The target is a DUF2977 domain-containing protein from Limosilactobacillus.

Target sequence: MKAFMYDQHYGYLLAEIEVADANNLPPYATIVAPDPTKSYQKFNGTEWVGGMDNATFQQQVAASIAQQQANIKPSEGQQLLMAQQTNITQLQKTVMAQQANLTQMQKMIMKQQATITDLKKGSN

Starting minibinder sequence: GYDLNAPVPAEAEKDERGIYTVRAGDKSMRISIHELKDPDDPDGLGLAFLVEEVPKSMSKEDALRLARSFVERVLEENPNAKAGMDWANVFSQ

Computed backbone of the complex, before any changes:
Amino acid sequence: MKAFMYDQHYGYLLAEIEVADANNLPPYATIVAPDPTKSYQKFNGTEWVGGMDNATFQQQVAASIAQQQANIKPSEGQQLLMAQQTNITQLQKTVMAQQANLTQMQKMIMKQQATITDLKKGSN
Amino acid sequence: GYDLNAPVPAEAEKDERGIYTVRAGDKSMRISIHELKDPDDPDGLGLAFLVEEVPKSMSKEDALRLARSFVERVLEENPNAKAGMDWANVFSQ
Repeated sequence: MKAFMYDQHYGYLLAEIEVADANNLPPYATIVAPDPTKSYQKFNGTEWVGGMDNATFQQQVAASIAQQQANIKPSEGQQLLMAQQTNITQLQKTVMAQQANLTQMQKMIMKQQATITDLKKGSN
Repeated sequence: GYDLNAPVPAEAEKDERGIYTVRAGDKSMRISIHELKDPDDPDGLGLAFLVEEVPKSMSKEDALRLARSFVERVLEENPNAKAGMDWANVFSQ
């Protein structure tokens, strides 16, 4: 079964793990699932709270990646490419939005595979 | 069983692109750190740890222990920071 590890200081989601059952949880883990439509949630001991929409999270990460790339080589050629940054930023936003959609589709495919597996077990 | 909270020795080097290679022995993974505006704490330092690469030879348990050790080290060095990690895309696929 799935369990969700969280940070011991603030409760932020760290990882999704497989455990045998709810009686074998490592420290700082819960079987309470976070909202799959949000990122950067934190566990308060009972439920997952806060966070931001996956699209907003991906947009902030994409902006951070773009800023990090712009700082690696502050050459005149690099700065000239930054003058076209509007186009690059729009493409990055589009790619990140498509990645979020693909992630959701992958989750749906995994759910369908689990259903198919269960149906195959029942047909044996 | 495996104790995912047990500390492991972790060394980290940041490359020119800002991505960390985090090592324990002969195993390594790549993690990037991103500052976020946390809607629940807009004046605080929100950090997102994004798992960029996990070698196929590295077990999920080893990767989780290494990543957790790295996150905890960064939080110890940055006491005002709050950090979340998102790697559901790496292991949930």

All structures and binding changes described here are computed predictions, not experimental observations.

What Asn5Asp/Leu47Pro/Asn89Phe does to the starting binder, our working design, is sharply reduce predicted binding. Originally, Asn5 grazes target Pro27 and Tyr28, the Leu47 backbone hydrogen-bonds to target Tyr40, and Asn89 has no stable partner. The variant cannot be placed reliably on the target, so its contacts are unknown. Proline may distort the strand at position 47, but the three effects cannot be separated.

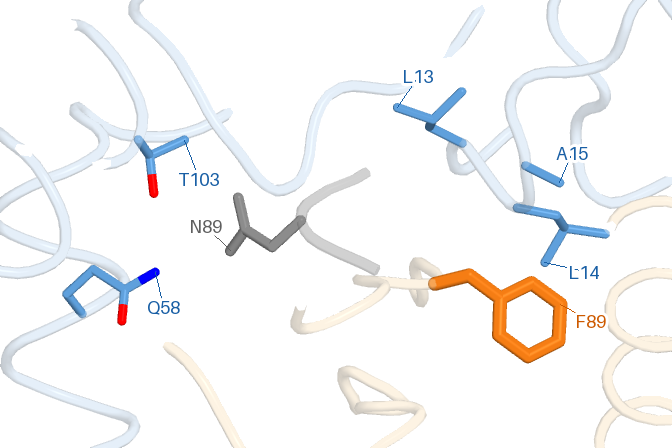
Asn89Phe is overlaid on the earlier pose near target Leu13, Leu14 and Ala15, with the old side chain gray, the new one orange and target residues blue. Each close-up shows one of several predicted models, with close polar atoms joined by dashes; the description keeps to bonds found in a majority of the models.

For Arg68Val, the predicted effect on binding is neutral. Arg68, in the binder's first helix, rests against target Met5, whereas valine rests against target Leu14. One hydrophobic contact seems to replace another, and the working design keeps arginine.

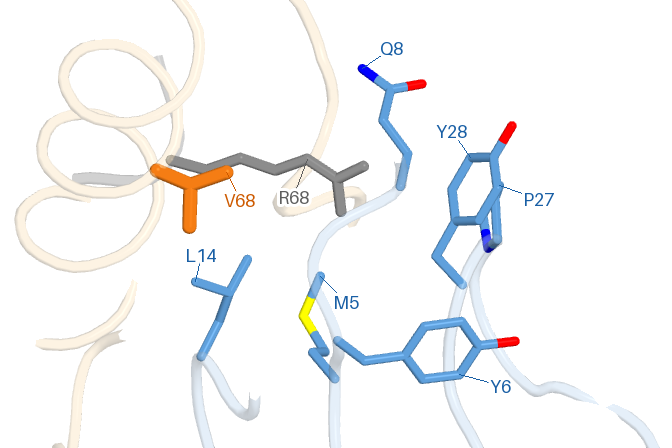
Arg68Val is shown with target Met5, Leu14 and Tyr28.

With Lys82Asn, predicted affinity is similar to that of the working design. In the binder's fifth strand, both residues contact target Tyr12 and make a backbone hydrogen bond to target Tyr40. The shorter asparagine gives up target Tyr10, and binder Arg17 leaves target Ile72, so those contacts appear dispensable.

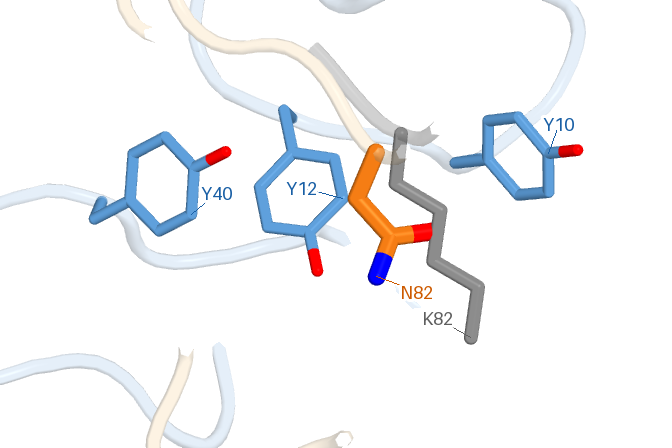
Lys82Asn is shown with target Tyr10, Tyr12 and Tyr40.

The calculations indicate that Asp38Asn is neutral toward complex formation. Asp38, in a binder loop, hydrogen-bonds to target Tyr12 and lies against target Tyr40, while asparagine only brushes them. Its neighbors may compensate: binder Pro39 now meets Tyr40, and binder Asp40 moves its hydrogen bond from the target Gly51 backbone to Tyr12. The substitution is not kept.

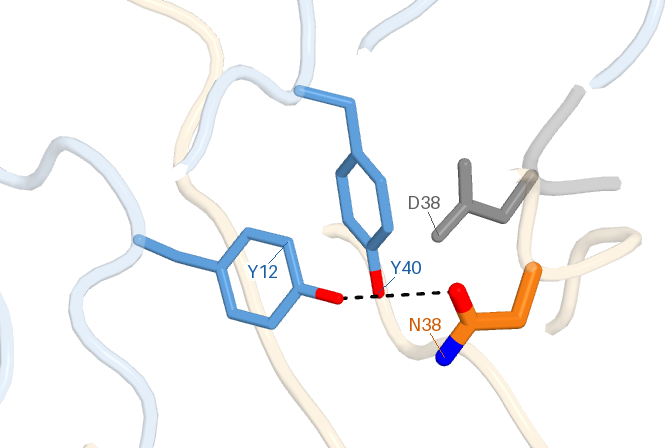
Asp38Asn appears beside target Tyr12 and Tyr40.

In the His34Thr/Asp38Tyr/Ala48Tyr variant, the modelled interaction is greatly weakened. Before the change, His34 in the third strand hydrogen-bonds to target Ser64 and touches Ile65, Asp38 engages target Tyr12 and Tyr40, and Ala48 in the fourth strand meets target Phe57. No dependable arrangement emerges afterward. Crowding by the new tyrosines and loss of the histidine contacts are both plausible causes.

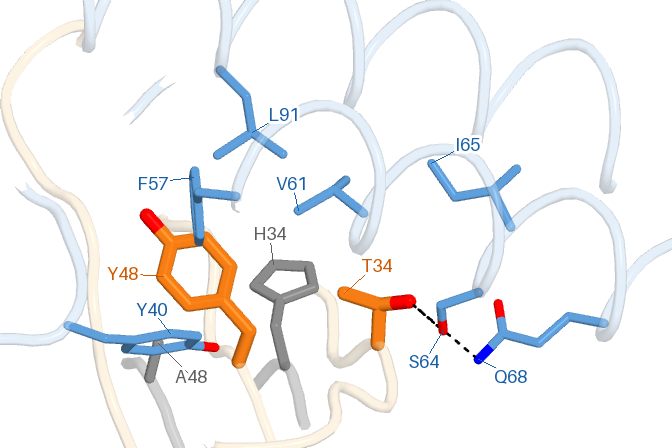
His34Thr and Ala48Tyr are shown with target Phe57, Val61, Ser64 and Ile65.

What Asp86Phe does, basically, is leave predicted binding as it was. Aspartate in the fifth strand already contacts target Phe57, and phenylalanine also reaches target Tyr40. A ring might seem well suited to these aromatic neighbors, but the added contact brings no evident benefit, and Asp86 stays.

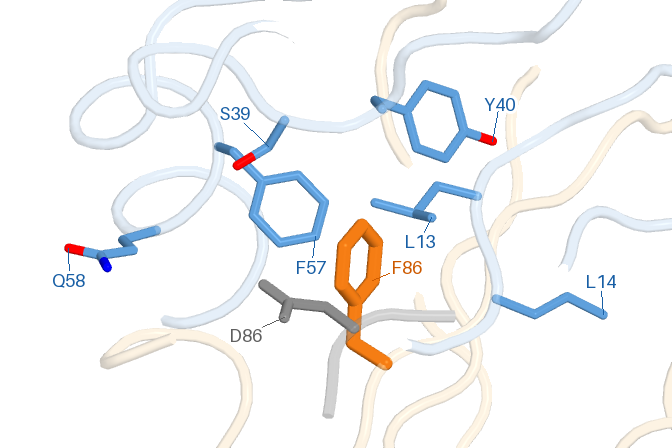
Asp86Phe appears with target Tyr40 and Phe57.

Asp3Ala/Leu4Ile/Leu47Ile is unfavorable for predicted binding. In the working design, Asp3 has no lasting contact, its loop neighbor Leu4 leans on target Met5, and the Leu47 backbone bonds to target Tyr40. Isoleucine branches closer to the backbone than leucine and may fit differently, but the variant's placement is too uncertain to reveal a cause.

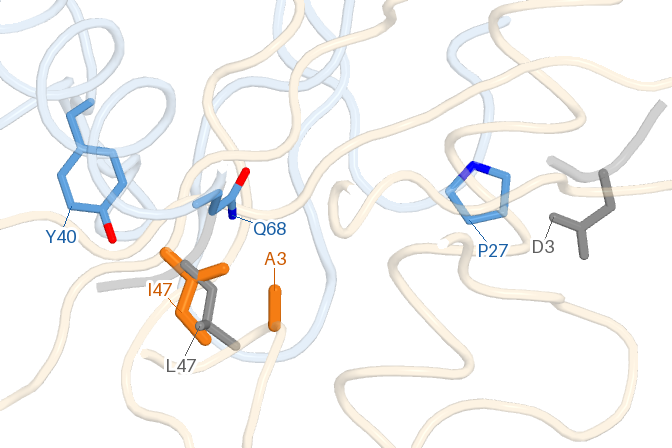
Leu47Ile and Asp3Ala are shown with target Pro27, Tyr40 and Gln68.

With Ala81Leu, predicted affinity is lower than that of the working design. This loop position goes from skimming target Tyr10 to making a backbone hydrogen bond with it, and binder Pro39 gains contact with target Tyr40 and Gly51. However, Tyr40 loses its packing with binder Asp38 and its bond to the binder Lys82 backbone, while binder Asp40 releases Gly51. The rearrangement may cost more than it returns.

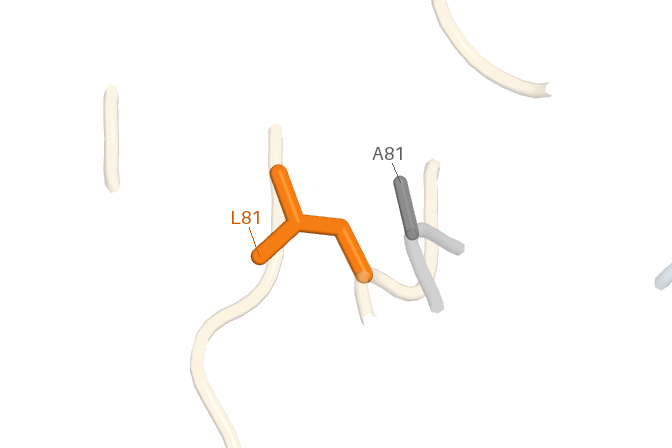
Ala81Leu is shown with no target residue close enough to be drawn.

The calculations indicate that Gly84Thr strongly favors complex formation. Glycine, in the fifth strand, makes only glancing contact with target Tyr12, Leu13 and Tyr40. Threonine hydrogen-bonds to the Leu13 backbone and nestles against Tyr40. Its small side chain, bearing a hydroxyl and a methyl, probably suits a space lined by both polar backbone and an aromatic ring. Although binder Leu47 loses its backbone bond to Tyr40, this variant becomes the working design.

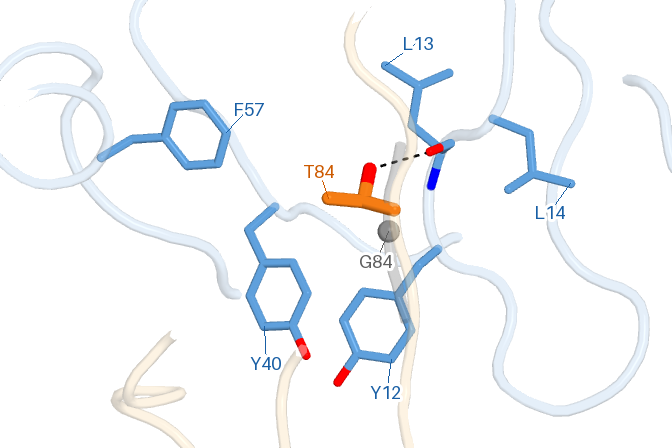
Gly84Thr is shown among target Tyr12, Leu13, Tyr40 and Phe57.

In the Arg68Leu variant, the predicted interaction is strengthened. With Thr84 present, Arg68 only brushes target Met5, Leu14 and Tyr28, whereas leucine settles against Leu14. Valine reached that residue without benefit, so leucine's greater length may give a better fit, though the two were tried in different backgrounds. Leu68 is carried forward.

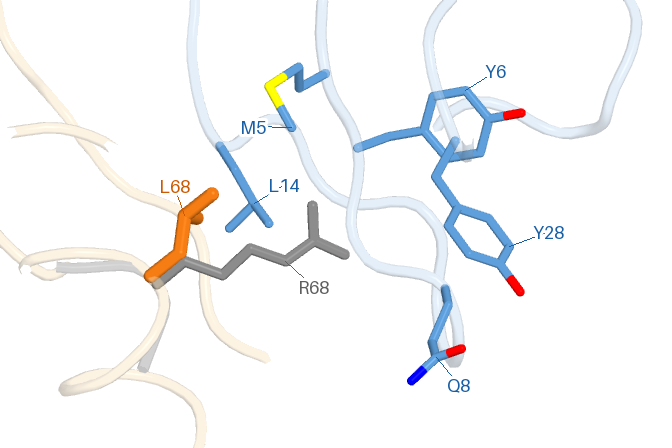
Arg68Leu appears with target Met5, Leu14 and Tyr28.

Leu4Tyr essentially leaves predicted binding unchanged. In the current working design, Leu4 has no persistent partner, and the larger tyrosine stretches from its loop to target Met5 and Ile17. These hydrophobic contacts apparently are not enough alone, and the variant is set aside.

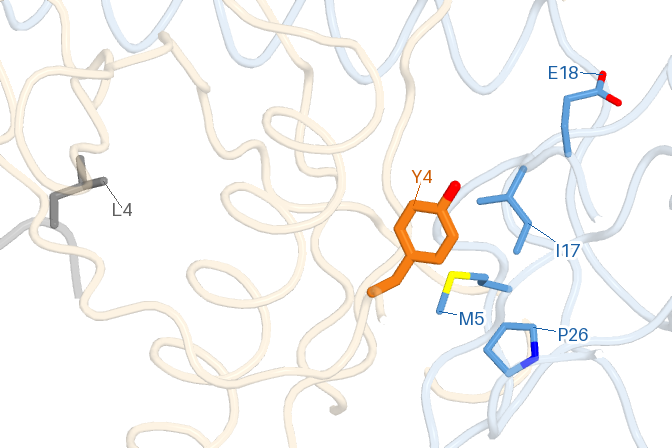
Leu4Tyr is shown near target Met5 and Ile17, with the old binder overlaid on the new pose.

Leu4Tyr/Glu72Arg/Asn80Asp is favorable for predicted binding. Tyr4 again meets target Met5 and Ile17. Arg72 in the first helix grazes Met5, where glutamate had no regular contact, and loop position 80 still only skims target Tyr10. The binder also shifts, so that its Asn5 hydrogen-bonds to the target Pro27 backbone and its Thr84 reaches target Phe57. Since Leu4Tyr alone was neutral, the gain seems to need at least one of its companions. All three enter the working design.

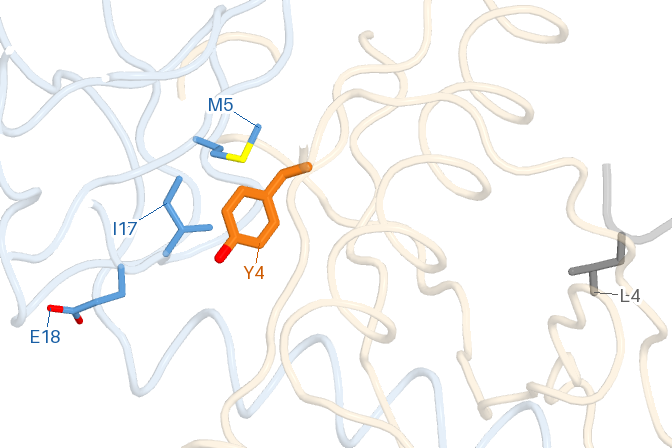
Leu4Tyr is shown with target Met5, Ile17 and Glu18, with the old binder overlaid on the new pose.

With Pro39Gln/Ala48Trp/Leu64Tyr, predicted affinity is far lower. Gln39 loses proline's faint contact with target Met52. Trp48 extends beyond target Phe57 to Val61 and Ile65, and Tyr64 in the first helix firms up contact with target Ala15, Glu16 and Ile17, bonding to the Glu16 backbone. Yet the binder moves: its His34 leaves Val61, and its Thr84 and Asp86 leave Phe57. The added bulk may displace a better fit, though no single substitution can be blamed.

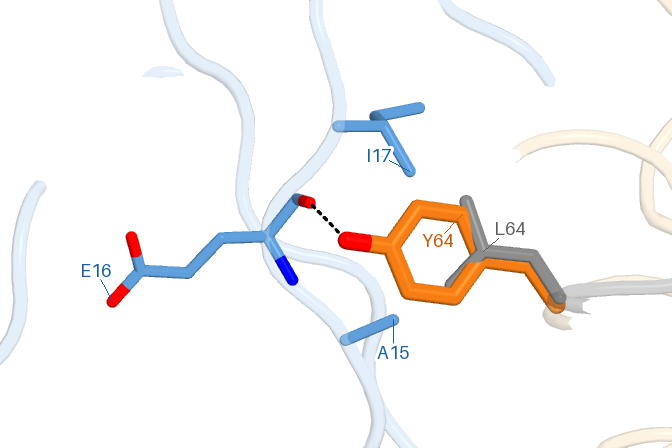
Leu64Tyr appears beside target Ala15, Glu16 and Ile17, with the old binder overlaid on the new pose.

The calculations indicate that Asp80Tyr is neutral toward complex formation. The binder shifts, but tyrosine, like aspartate, stays at the fringe of target Tyr10. That such different residues fare alike suggests little dependence on this side chain. Asp80 is retained.

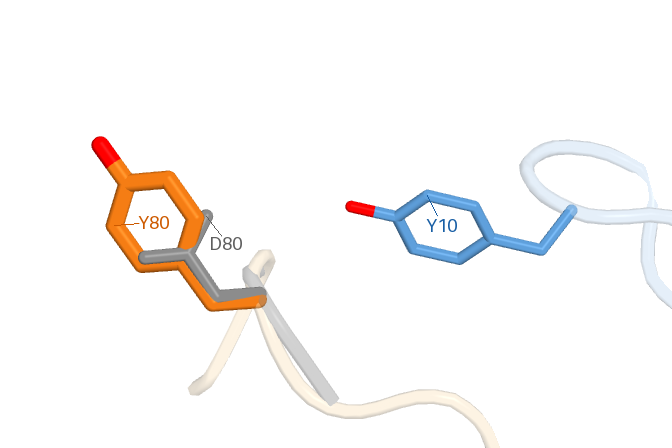
Asp80Tyr is shown near target Tyr10, with the old binder overlaid on the new pose.

In the Glu35Asp/Leu47Val/Leu64Asp variant, the modelled interaction is preserved. All three positions make marginal contacts before and after: 35 with target Gln60 and Ser64, 47 with target Tyr40, and 64 with target Ala15 through Ile17. A shift lets binder Lys60 bond to the target Glu16 backbone and binder Leu68 meet Ala15, without net benefit. The working design is unchanged.

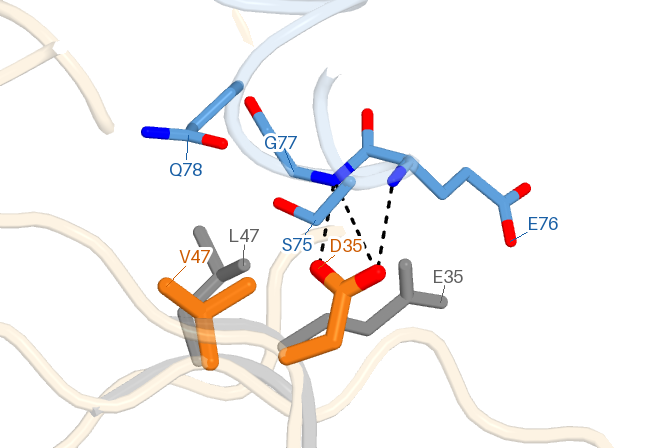
Glu35Asp and Leu47Val are shown with target Ser75, Glu76, Gly77 and Gln78, with the old binder overlaid on the new pose.

What Leu36Asn does is reduce predicted binding. Leu36, in the third strand, sits against target Tyr40, Phe57 and Gln60. Asparagine keeps these neighbors and adds a hydrogen bond to Gln60. Elsewhere, binder Asp38 bonds to target Tyr12 and binder Asp40 forms a salt bridge with target Lys42, but binder Thr84 loses Phe57. A polar amide probably suits the aromatic rings less well than leucine does, and the new polar contacts do not make up the difference.

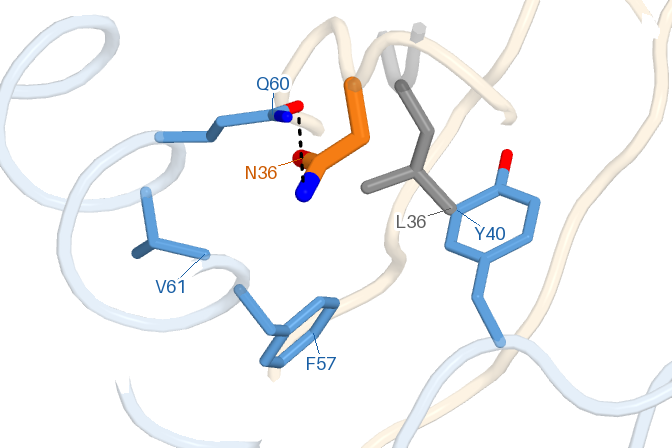
Leu36Asn is shown among target Tyr40, Phe57, Gln60 and Val61.

For Leu64Arg, the prediction is no appreciable effect on binding. Leucine lightly touches target Ala15, Glu16 and Ile17, while arginine hydrogen-bonds to the Glu16 backbone as the binder shifts. Aspartate here was also tolerated in combination, so the site appears to have little charge preference. Leu64 stays.

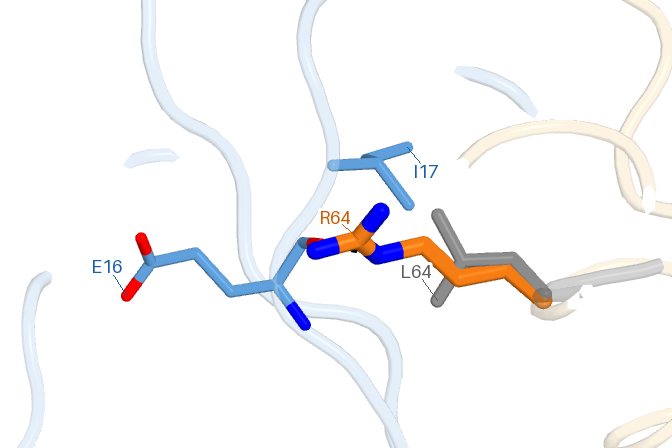
Leu64Arg appears with target Glu16 and Ile17, with the old binder overlaid on the new pose.

The calculations indicate that His34Lys/Asp40Thr/Thr84Trp strongly disfavors complex formation. Lys34 hydrogen-bonds to target Gln68 instead of Ser64 and loses Val61, while loop position 40 remains peripheral. Trp84 spreads over target Tyr12, Leu13, Ser39, Tyr40, Gln41 and Phe57 but lacks threonine's bond to the Leu13 backbone. Binder Glu35 and Asp38 gain hydrogen bonds, while binder Asn5 and Pro79 lose theirs. Tryptophan may be too large for this site, but the change at 34 could matter as well.

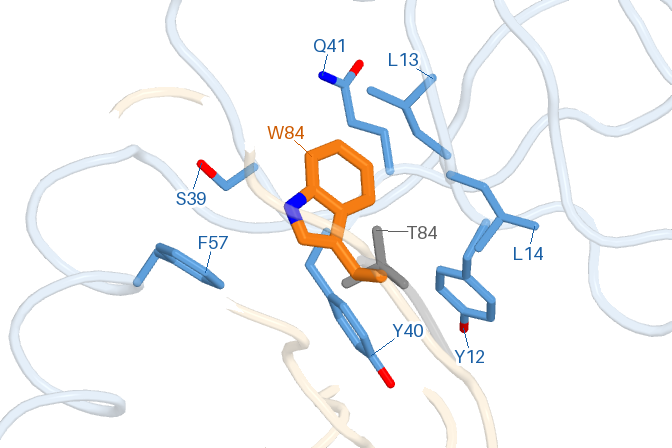
Thr84Trp is shown among target Tyr12, Leu13, Tyr40 and Phe57.

The best design overall carries Leu4Tyr/Arg68Leu/Glu72Arg/Asn80Asp/Gly84Thr. It is predicted to bind far better than the start, and its interface is modelled with confidence.

Final sequence: GYDYNAPVPAEAEKDERGIYTVRAGDKSMRISIHELKDPDDPDGLGLAFLVEEVPKSMSKEDALRLALSFVRRVLEENPDAKATMDWANVFSQ

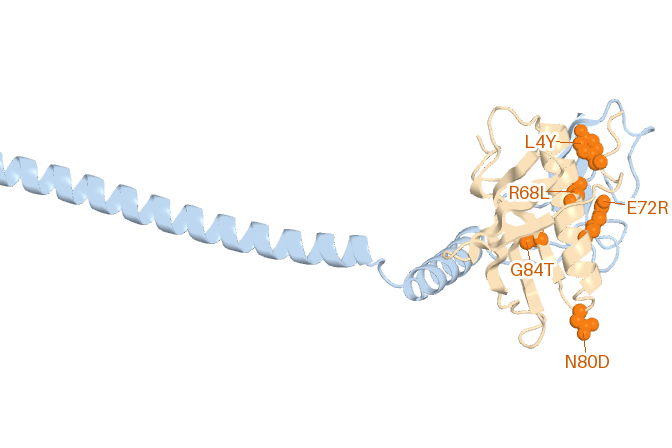
The final complex is shown with the target pale blue, the binder pale orange and side chains that differ from the start as orange spheres.

The predictions favor a binder that fits closely around target Tyr40 and Phe57 while pairing with the backbone at target Leu13. The clearest preference is for threonine at binder position 84, which touches all three. Leucine is preferred over asparagine at 36, against the same rings, and over arginine at 68, against target Met5 and Leu14. Around these, binder Ala48 and Asp86 meet Phe57, His34 lies along the target helix at Val61, Ser64 and Ile65, and binder Lys82, Met85 and Trp87 hydrogen-bond to target Tyr40, Leu13 and Leu14, respectively. Binder Tyr4 covers target Met5 and Ile17, but accompanies a gain only alongside Arg72 and Asp80.

Binder positions 64, 80, 82 and 86 appear tolerant of other side chains. The predictions argue against asparagine at 36 and leucine at 81 and, less certainly because they came with other substitutions, against proline at 47, large aromatics at 48 or 84, and replacing His34. They favor side chains sized to the central site over those that simply add contacts.